# Fitting a minibinder to a But2 domain protein

The target is the ubiquitin 3 binding protein But2 C-terminal domain-containing protein from Xylariales.

Target sequence: MGLSDPTPSSTGCPGELTDEWESPNLIVPVDSSHPNKAYGSSTSGEVSSTISSIFRFHVPSSDAGKTCKLVFFLPNKTEDASTKLVGSGAIEFSRLDGGVDLDTTQNNLPDMAQSYNRLAVAPGNAYTIESFTCPSDEDVVVELSSAPGSQTALRFAQDSTDACPLGLYLLATASGDVEL

Starting binder sequence: QQQQRNQDEEEEAERAQLILILQRIINRFRKYLKRYRNQGGGEDSFEEFIRALLQDPDFMDLLAELVAFFRRRQQQ

Predicted starting complex, target first:
């Protein structure tokens, strides 16, 4: 079973990237205070009262029909440069109904297709956001935003290094029983 | 000052594009490298590792993305 409990695990990495997985092929911030500005690509996710981050994943045809799991890793690191979290940590993860690209702005974002999950994230944890059947040769576009009424500010450097993965990933498993 | 800030933002966005491409290439390479190591890492399994990597159309597409990225930079 995956990590459905938000309670922090013991010290070390809260989860691992196992089996097949995809990192995002695009991360773009959008800002409601500059709603027509396109910021282009980033290597970090950023969420605040005005900023949301859009993550795009491409699912190759070889993963079609597997179980896709959207997971978020927020390891507890003693060095502070890769992650900043202020406020409750409440984040909304949403699937968008349409494509995004380097020209994406707050005003031209696709509509939300589905709210996946709303979680209060905290360092030292891994979260399974949503599971679905993997599409074939198709993009999955996910928005991270501050939950309504929260005062969450979060910034994290997307990083899939060997130590502890950090950020948002799409895992594809044949069984669906993989522990995170 | 405004023109300098816009140029810095464009350079950072371009660097981010490159980093994301390279990460996806490395992730795909590590997948096949893990399989090679799990199969004992001998000469026969090394040839299979190389063959599998070069026959992976998704990996070849990633390499094409990298080439396209540098081609665009040459036009600037």
């Amino acid at each position: 079973m995956g990590l459905s409990d938000p309670t922090p695990s013991s010290t070390g990495c809260p989860g691992e990237l196992t089996d097949e997985w995809e990192s995002p092929n695009l991360i773009v911030p959008v800002d409601s205070s500059h709603p027509n500005k396109a910021y282009g690509s980033s290597t970090s996710g950023e969420v605040s009262s005005t900023i949301s981050s859009i993550f795009r994943f491409h699912v190759p045809s070889s993963d079609a029909g597997k179980t896709c799991k959207l997971v978020f890793f927020l390891p507890n690191k003693t060095e502070d440069a890769s992650t900043k979290l202020v406020g409750s940590g409440a984040i909304e993860f949403s699937r968008l109904d349409g494509g995004v690209d380097l020209d994406t702005t707050q005003n031209n974002l696709p509509d939300m297709a589905q709210s996946y999950n709303r979680l209060a994230v905290a360092p030292g944890n891994a979260y399974t956001i949503e599971s679905f059947t993997c599409p074939s040769d198709e993009d999955v576009v996910v928005e991270l935003s501050s939950a309504p009424g929260s005062q969450t500010a979060l910034r994290f450097a997307q990083d899939s290094t060997d130590a502890c993965p950090l950020g948002l990933y799409l895992l594809a498993t044949a069984s669906g029983d993989v522990e995170l | 000052q405004q023109q300098q800030r816009n140029q810095d933002e464009e350079e950072e966005a371009e660097r981010a594009q490159l980093i994301l491409i390279l990460q996806r290439i490395i992730n795909r390479f590590r997948k096949y490298l893990k399989r090679y190591r799990n199969q004992g890492g001998g000469e026969d399994s090394f040839e299979e590792f190389i063959r599998a990597l070069l026959q992976d159309p998704d990996f070849m597409d990633l390499l094409a993305e990298l080439v396209a990225f540098f081609r665009r930079r040459q036009q600037q």

All structures and binding changes here are computed predictions, not measurements.

## R24E

According to the prediction, R24E makes the binder much worse at holding the target. Arg24, in the binder's first helix, rests against the target's Asn25. With glutamate there, no reliable bound arrangement emerges. The charge reversal may be responsible, but there are no new contacts to inspect, and the substitution is dropped.

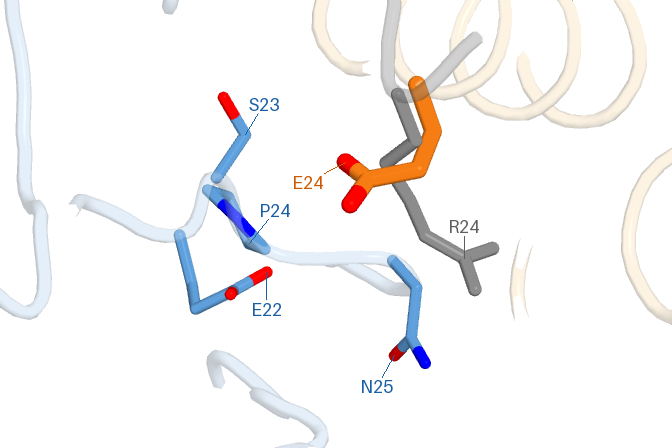
R24E near the target's Glu22 and Asn25, with the old side chain in gray, the new one in orange and target residues in blue. The close-ups each come from a single predicted structure, whose polar contacts are dashed; the text counts only contacts that most of the models share.

## I26R

For the I26R variant, the predicted strength of binding grows. Ile26, also in the first helix, has no consistent contact with the target, and arginine only grazes the target's Ser160. So light a touch hardly explains the gain, although a polar side chain may suit this spot better than a greasy one. I26R joins the parent sequence, the best design so far.

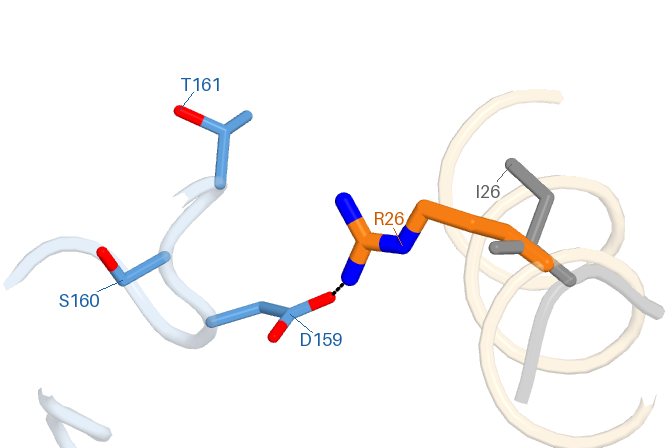
I26R beside the target's Asp159, Ser160 and Thr161.

## I19K

The short version for I19K: likely worse binding. The binder's Ile19 sits against the target's Thr43, and lysine does too. A branched hydrophobic side chain probably covers threonine's methyl group better than a flexible, charged one. Ile19 stays.

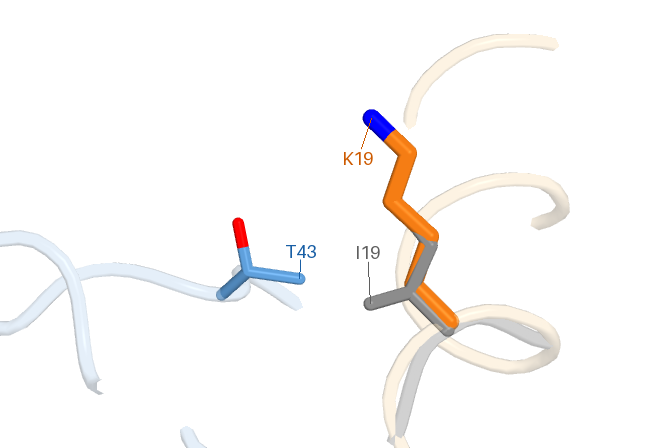
I19K beside the target's Thr43.

## Q17L

Q17L is predicted to leave the binder no better or worse at holding the target. The binder's Gln17 leans on the target's Leu102; leucine keeps that contact and also reaches the target's Ser41. Pairing two leucines brings no clear benefit, so the parent keeps glutamine.

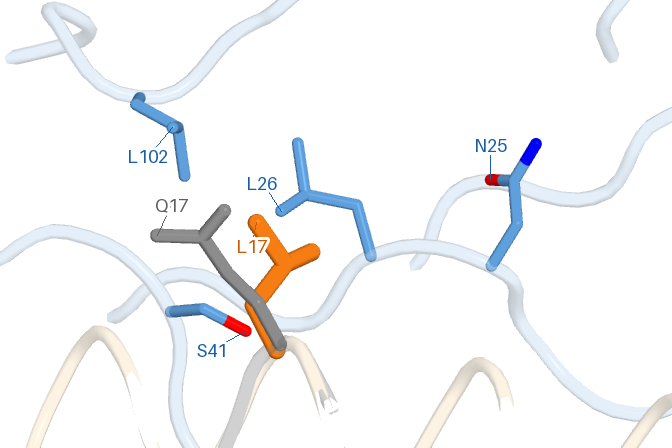
Q17L with the target's Ser41 and Leu102.

## A13L

With A13L, the modelled strength of binding shrinks. Both alanine and leucine lie against the target's Gly40, but this variant loses the salt bridge from the binder's Glu9 to the target's Lys37. Glycine lets a helix approach closely, and leucine's bulk may disturb that fit. The substitution is discarded.

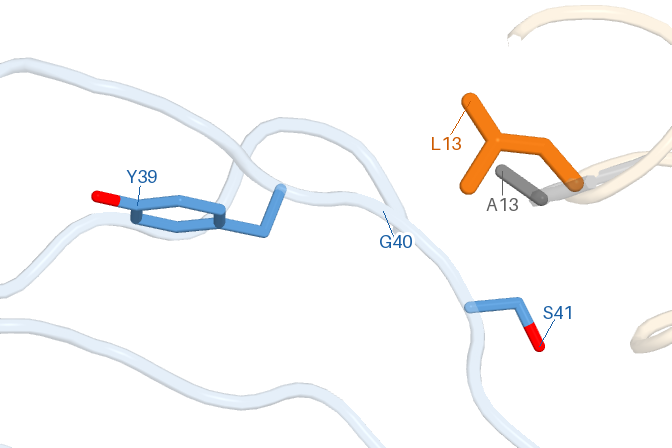
A13L facing the target's Tyr39, Gly40 and Ser41.

## L20Q

The short version for L20Q: likely much worse binding. The binder's Leu20 nestles against Leu26 and Ile27 on a target strand, and with glutamine the complex has no dependable predicted structure. This suggests a hydrophobic anchor, where a polar amide would give up water without finding good partners. Leu20 stays.

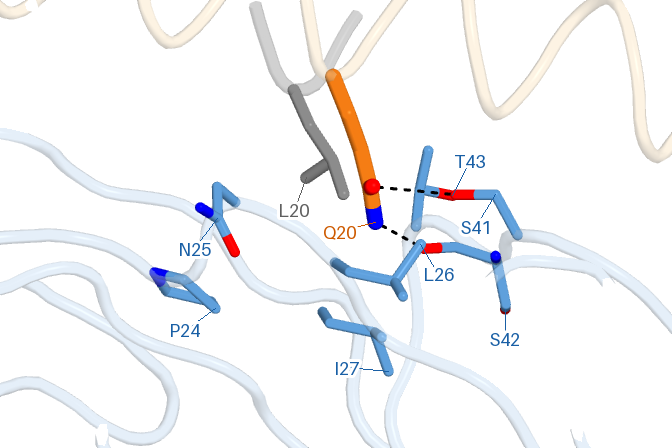
L20Q among target residues including Leu26 and Ile27.

## E9W

According to the prediction, E9W leaves the binder's hold about the same. Tryptophan trades the salt bridge to the target's Lys37 for packing along Lys37, Ala38 and Tyr39, plus a hydrogen bond to the Tyr39 backbone. Elsewhere, the binder's Asp58 loses a hydrogen bond to the target's Ser62. The gains and losses may cancel, and Glu9 is retained.

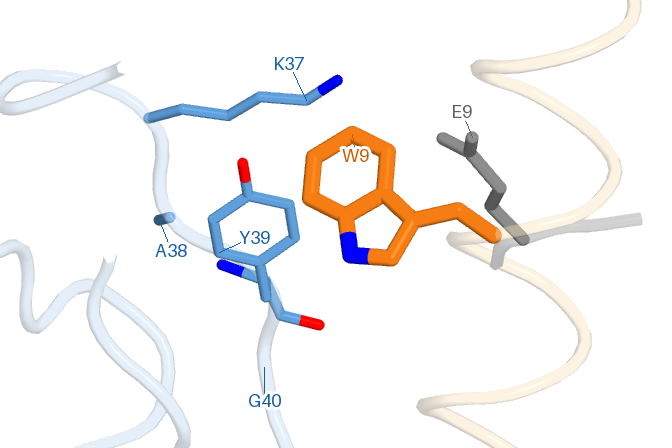
E9W along the target's Lys37, Ala38, Tyr39 and Gly40.

## Q23R

For the Q23R variant, the computed strength of binding holds steady. The binder's Gln23 only brushes the target's Gln158, whereas arginine hydrogen bonds to that residue's backbone and forms a salt bridge with neighboring Asp159. However, the binder's Leu20 loses contact with the target's Ile27, which may offset the new bonds. The parent is unchanged.

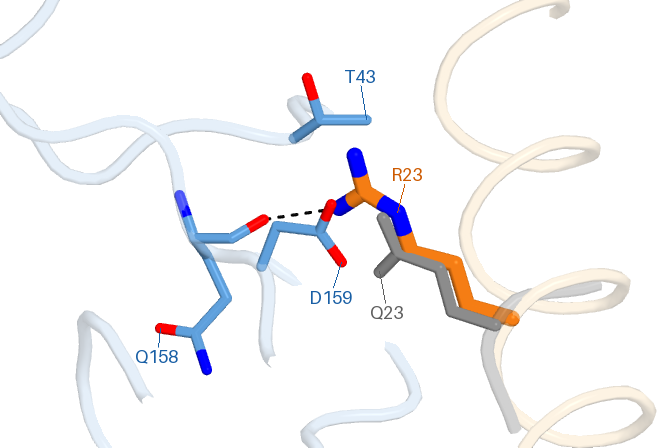
Q23R with the target's Thr43, Gln158 and Asp159.

## A13S

The short version for A13S: likely better binding. Serine keeps alanine's contact with the target's Gly40 and adds a hydrogen bond to the backbone of the target's Ser41. Taken with the leucine result, this suggests a tight space that rewards a small side chain able to bond to exposed backbone. A13S is carried forward alongside I26R.

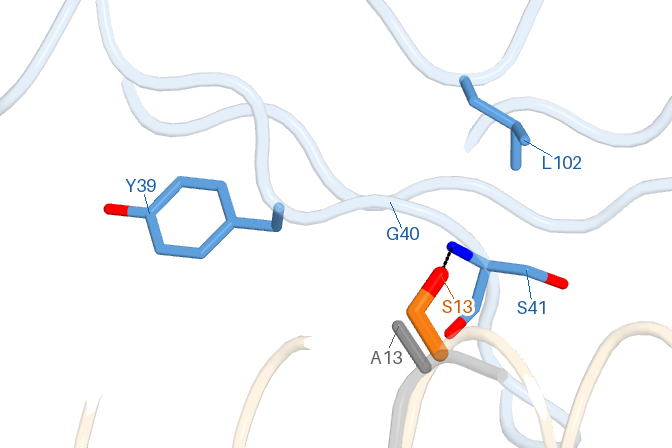
A13S near the target's Gly40 and Ser41.

## R26H

R26H is predicted to make little difference to the binder's hold. In the current parent, Arg26 hydrogen bonds to the target's Ser160 and touches Thr161, while histidine makes no lasting contact. Those interactions therefore seem dispensable, and the earlier gain may owe more to removing isoleucine. Arg26 stays.

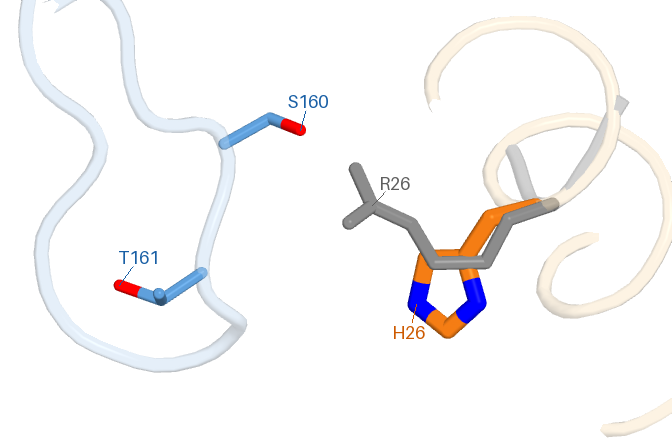
R26H beside the target's Ser160 and Thr161.

## E9D

With E9D, the expected strength of binding is essentially unchanged. The shorter aspartate still forms the salt bridge with the target's Lys37, so either acid appears to serve. Farther along the helix, the binder's Asn27 switches its hydrogen bond from the target's Ser23 to Ser160. The parent keeps Glu9.

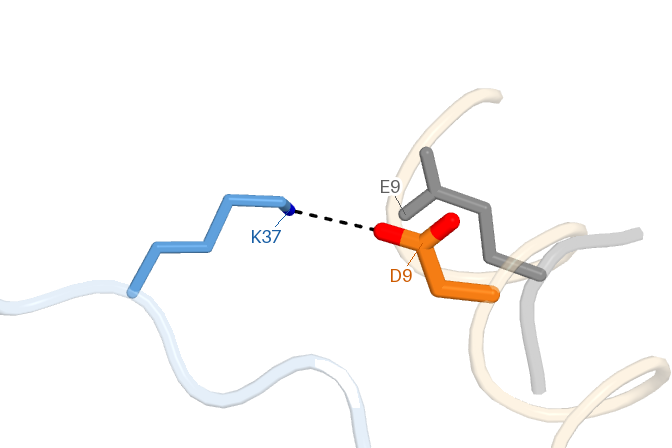
E9D with the target's Lys37.

## R24E in the current parent

The short version for R24E, now combined with Arg26 and Ser13: likely worse binding. This time a bound structure can be examined. Glutamate touches the target's Asn25, as arginine does, but puts a negative charge near the target's Glu22. Repulsion could account for both this loss and the larger one earlier. Arg24 stays.

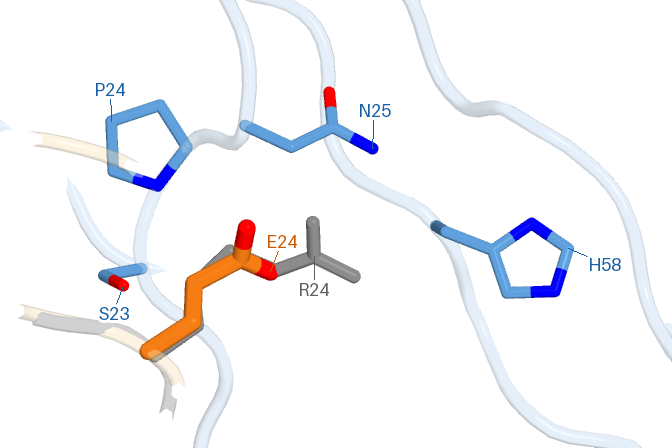
R24E near the target's Ser23, Pro24, Asn25 and His58.

## E12S

According to the prediction, E12S makes the binder neither better nor worse at holding the target. Glutamate and serine both just skim the target's Ser41, suggesting a peripheral position. The binder's Asn27 again moves its hydrogen bond from the target's Ser23 to Ser160. The substitution is not kept.

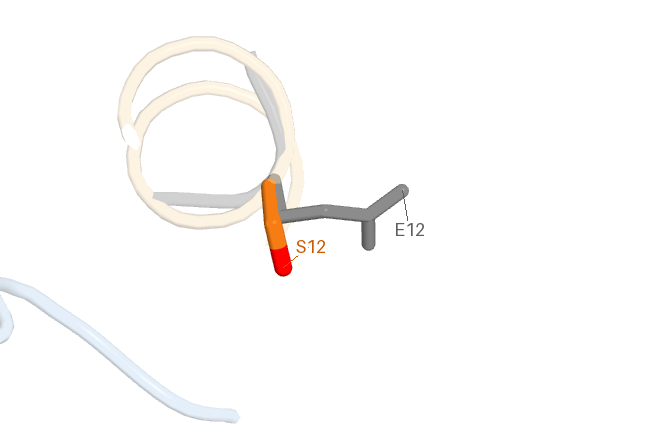
E12S, with no target residue close enough to be drawn.

## Q7P

For the Q7P variant, the modelled strength of binding increases. Neither glutamine nor proline makes steady contact with the target, but the binder's N-terminal tail gains interactions. Its Gln3 forms a backbone-to-backbone hydrogen bond with the target's Asn36 and rests on Lys37, while its Gln4 makes a backbone hydrogen bond with that lysine. The binder's Lys31 stops packing against the target's Glu20.

Proline restricts the backbone and often suits the start of a helix, so it may steer the tail toward this target loop. Q7P enters the parent sequence.

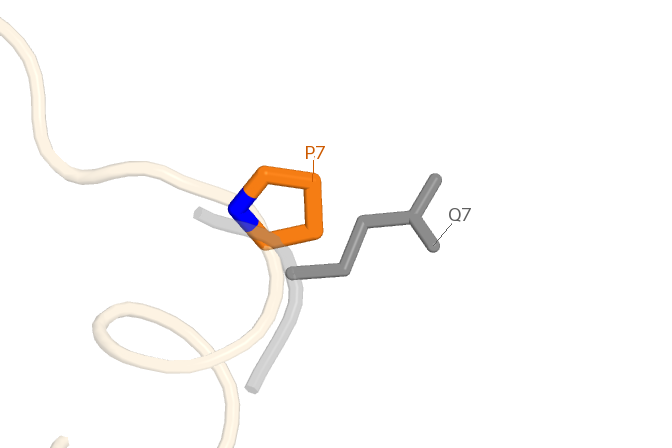
Q7P, with no target residue near enough to appear.

## Q2N

The short version for Q2N: likely no change in binding. The binder's Gln2 touches the target's Ala38 and Asp103, hydrogen bonding to the latter. The shorter asparagine rests on the target's Thr105 instead, suggesting that the tail's tip can settle in more than one way. Gln2 is retained.

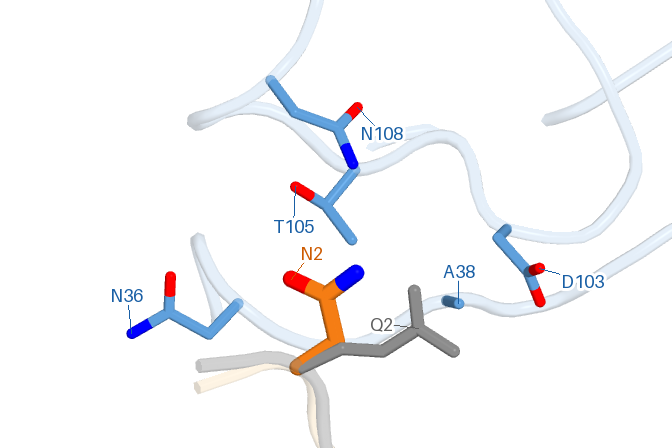
Q2N near the target's Ala38, Asp103 and Thr105.

## The final design

The best design combines Q7P, A13S and I26R, and is predicted to bind far better than the starting sequence, with a confidently modelled interface.

Final binder sequence: QQQQRNPDEEEESERAQLILILQRIRNRFRKYLKRYRNQGGGEDSFEEFIRALLQDPDFMDLLAELVAFFRRRQQQ

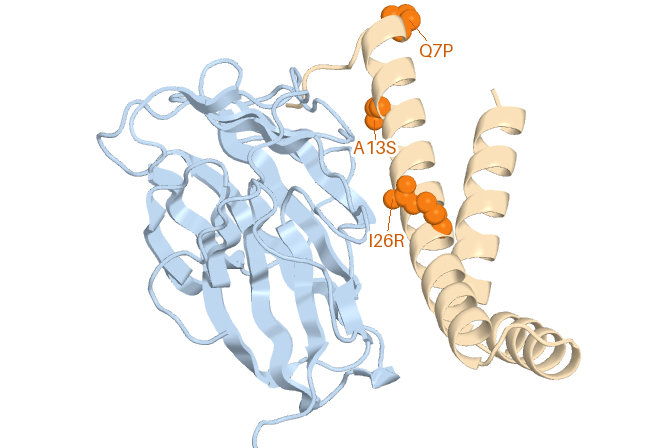
The final complex, with the target in pale blue, the binder in pale orange and the side chains that differ from the start as orange spheres.

## What this target wants from a binder

The predictions favor a long helix with hydrophobic side chains at its center: the binder's Leu20 on the target's Leu26 and Ile27, and its Ile19 on the target's Thr43. Position 13 does best with a small hydrogen-bonding residue facing the target's Gly40 and Ser41. Arginine is favored at position 24, beside the target's Asn25, and a polar residue at 26. Proline at position 7 appears to help the tail lie along the target's loop around Lys37.

In the final model, the binder's Arg30 and Lys34 also form salt bridges with the target's Asp162, and its Lys31 with the target's Glu20, though no variant tests these positions. Binder positions 2, 9, 12, 17 and 23 tolerate the substitutions tried, and extra contacts there bring no predicted gain. The changes the predictions argue against are a polar amide at 20, lysine at 19, bulk at 13 and negative charge at 24.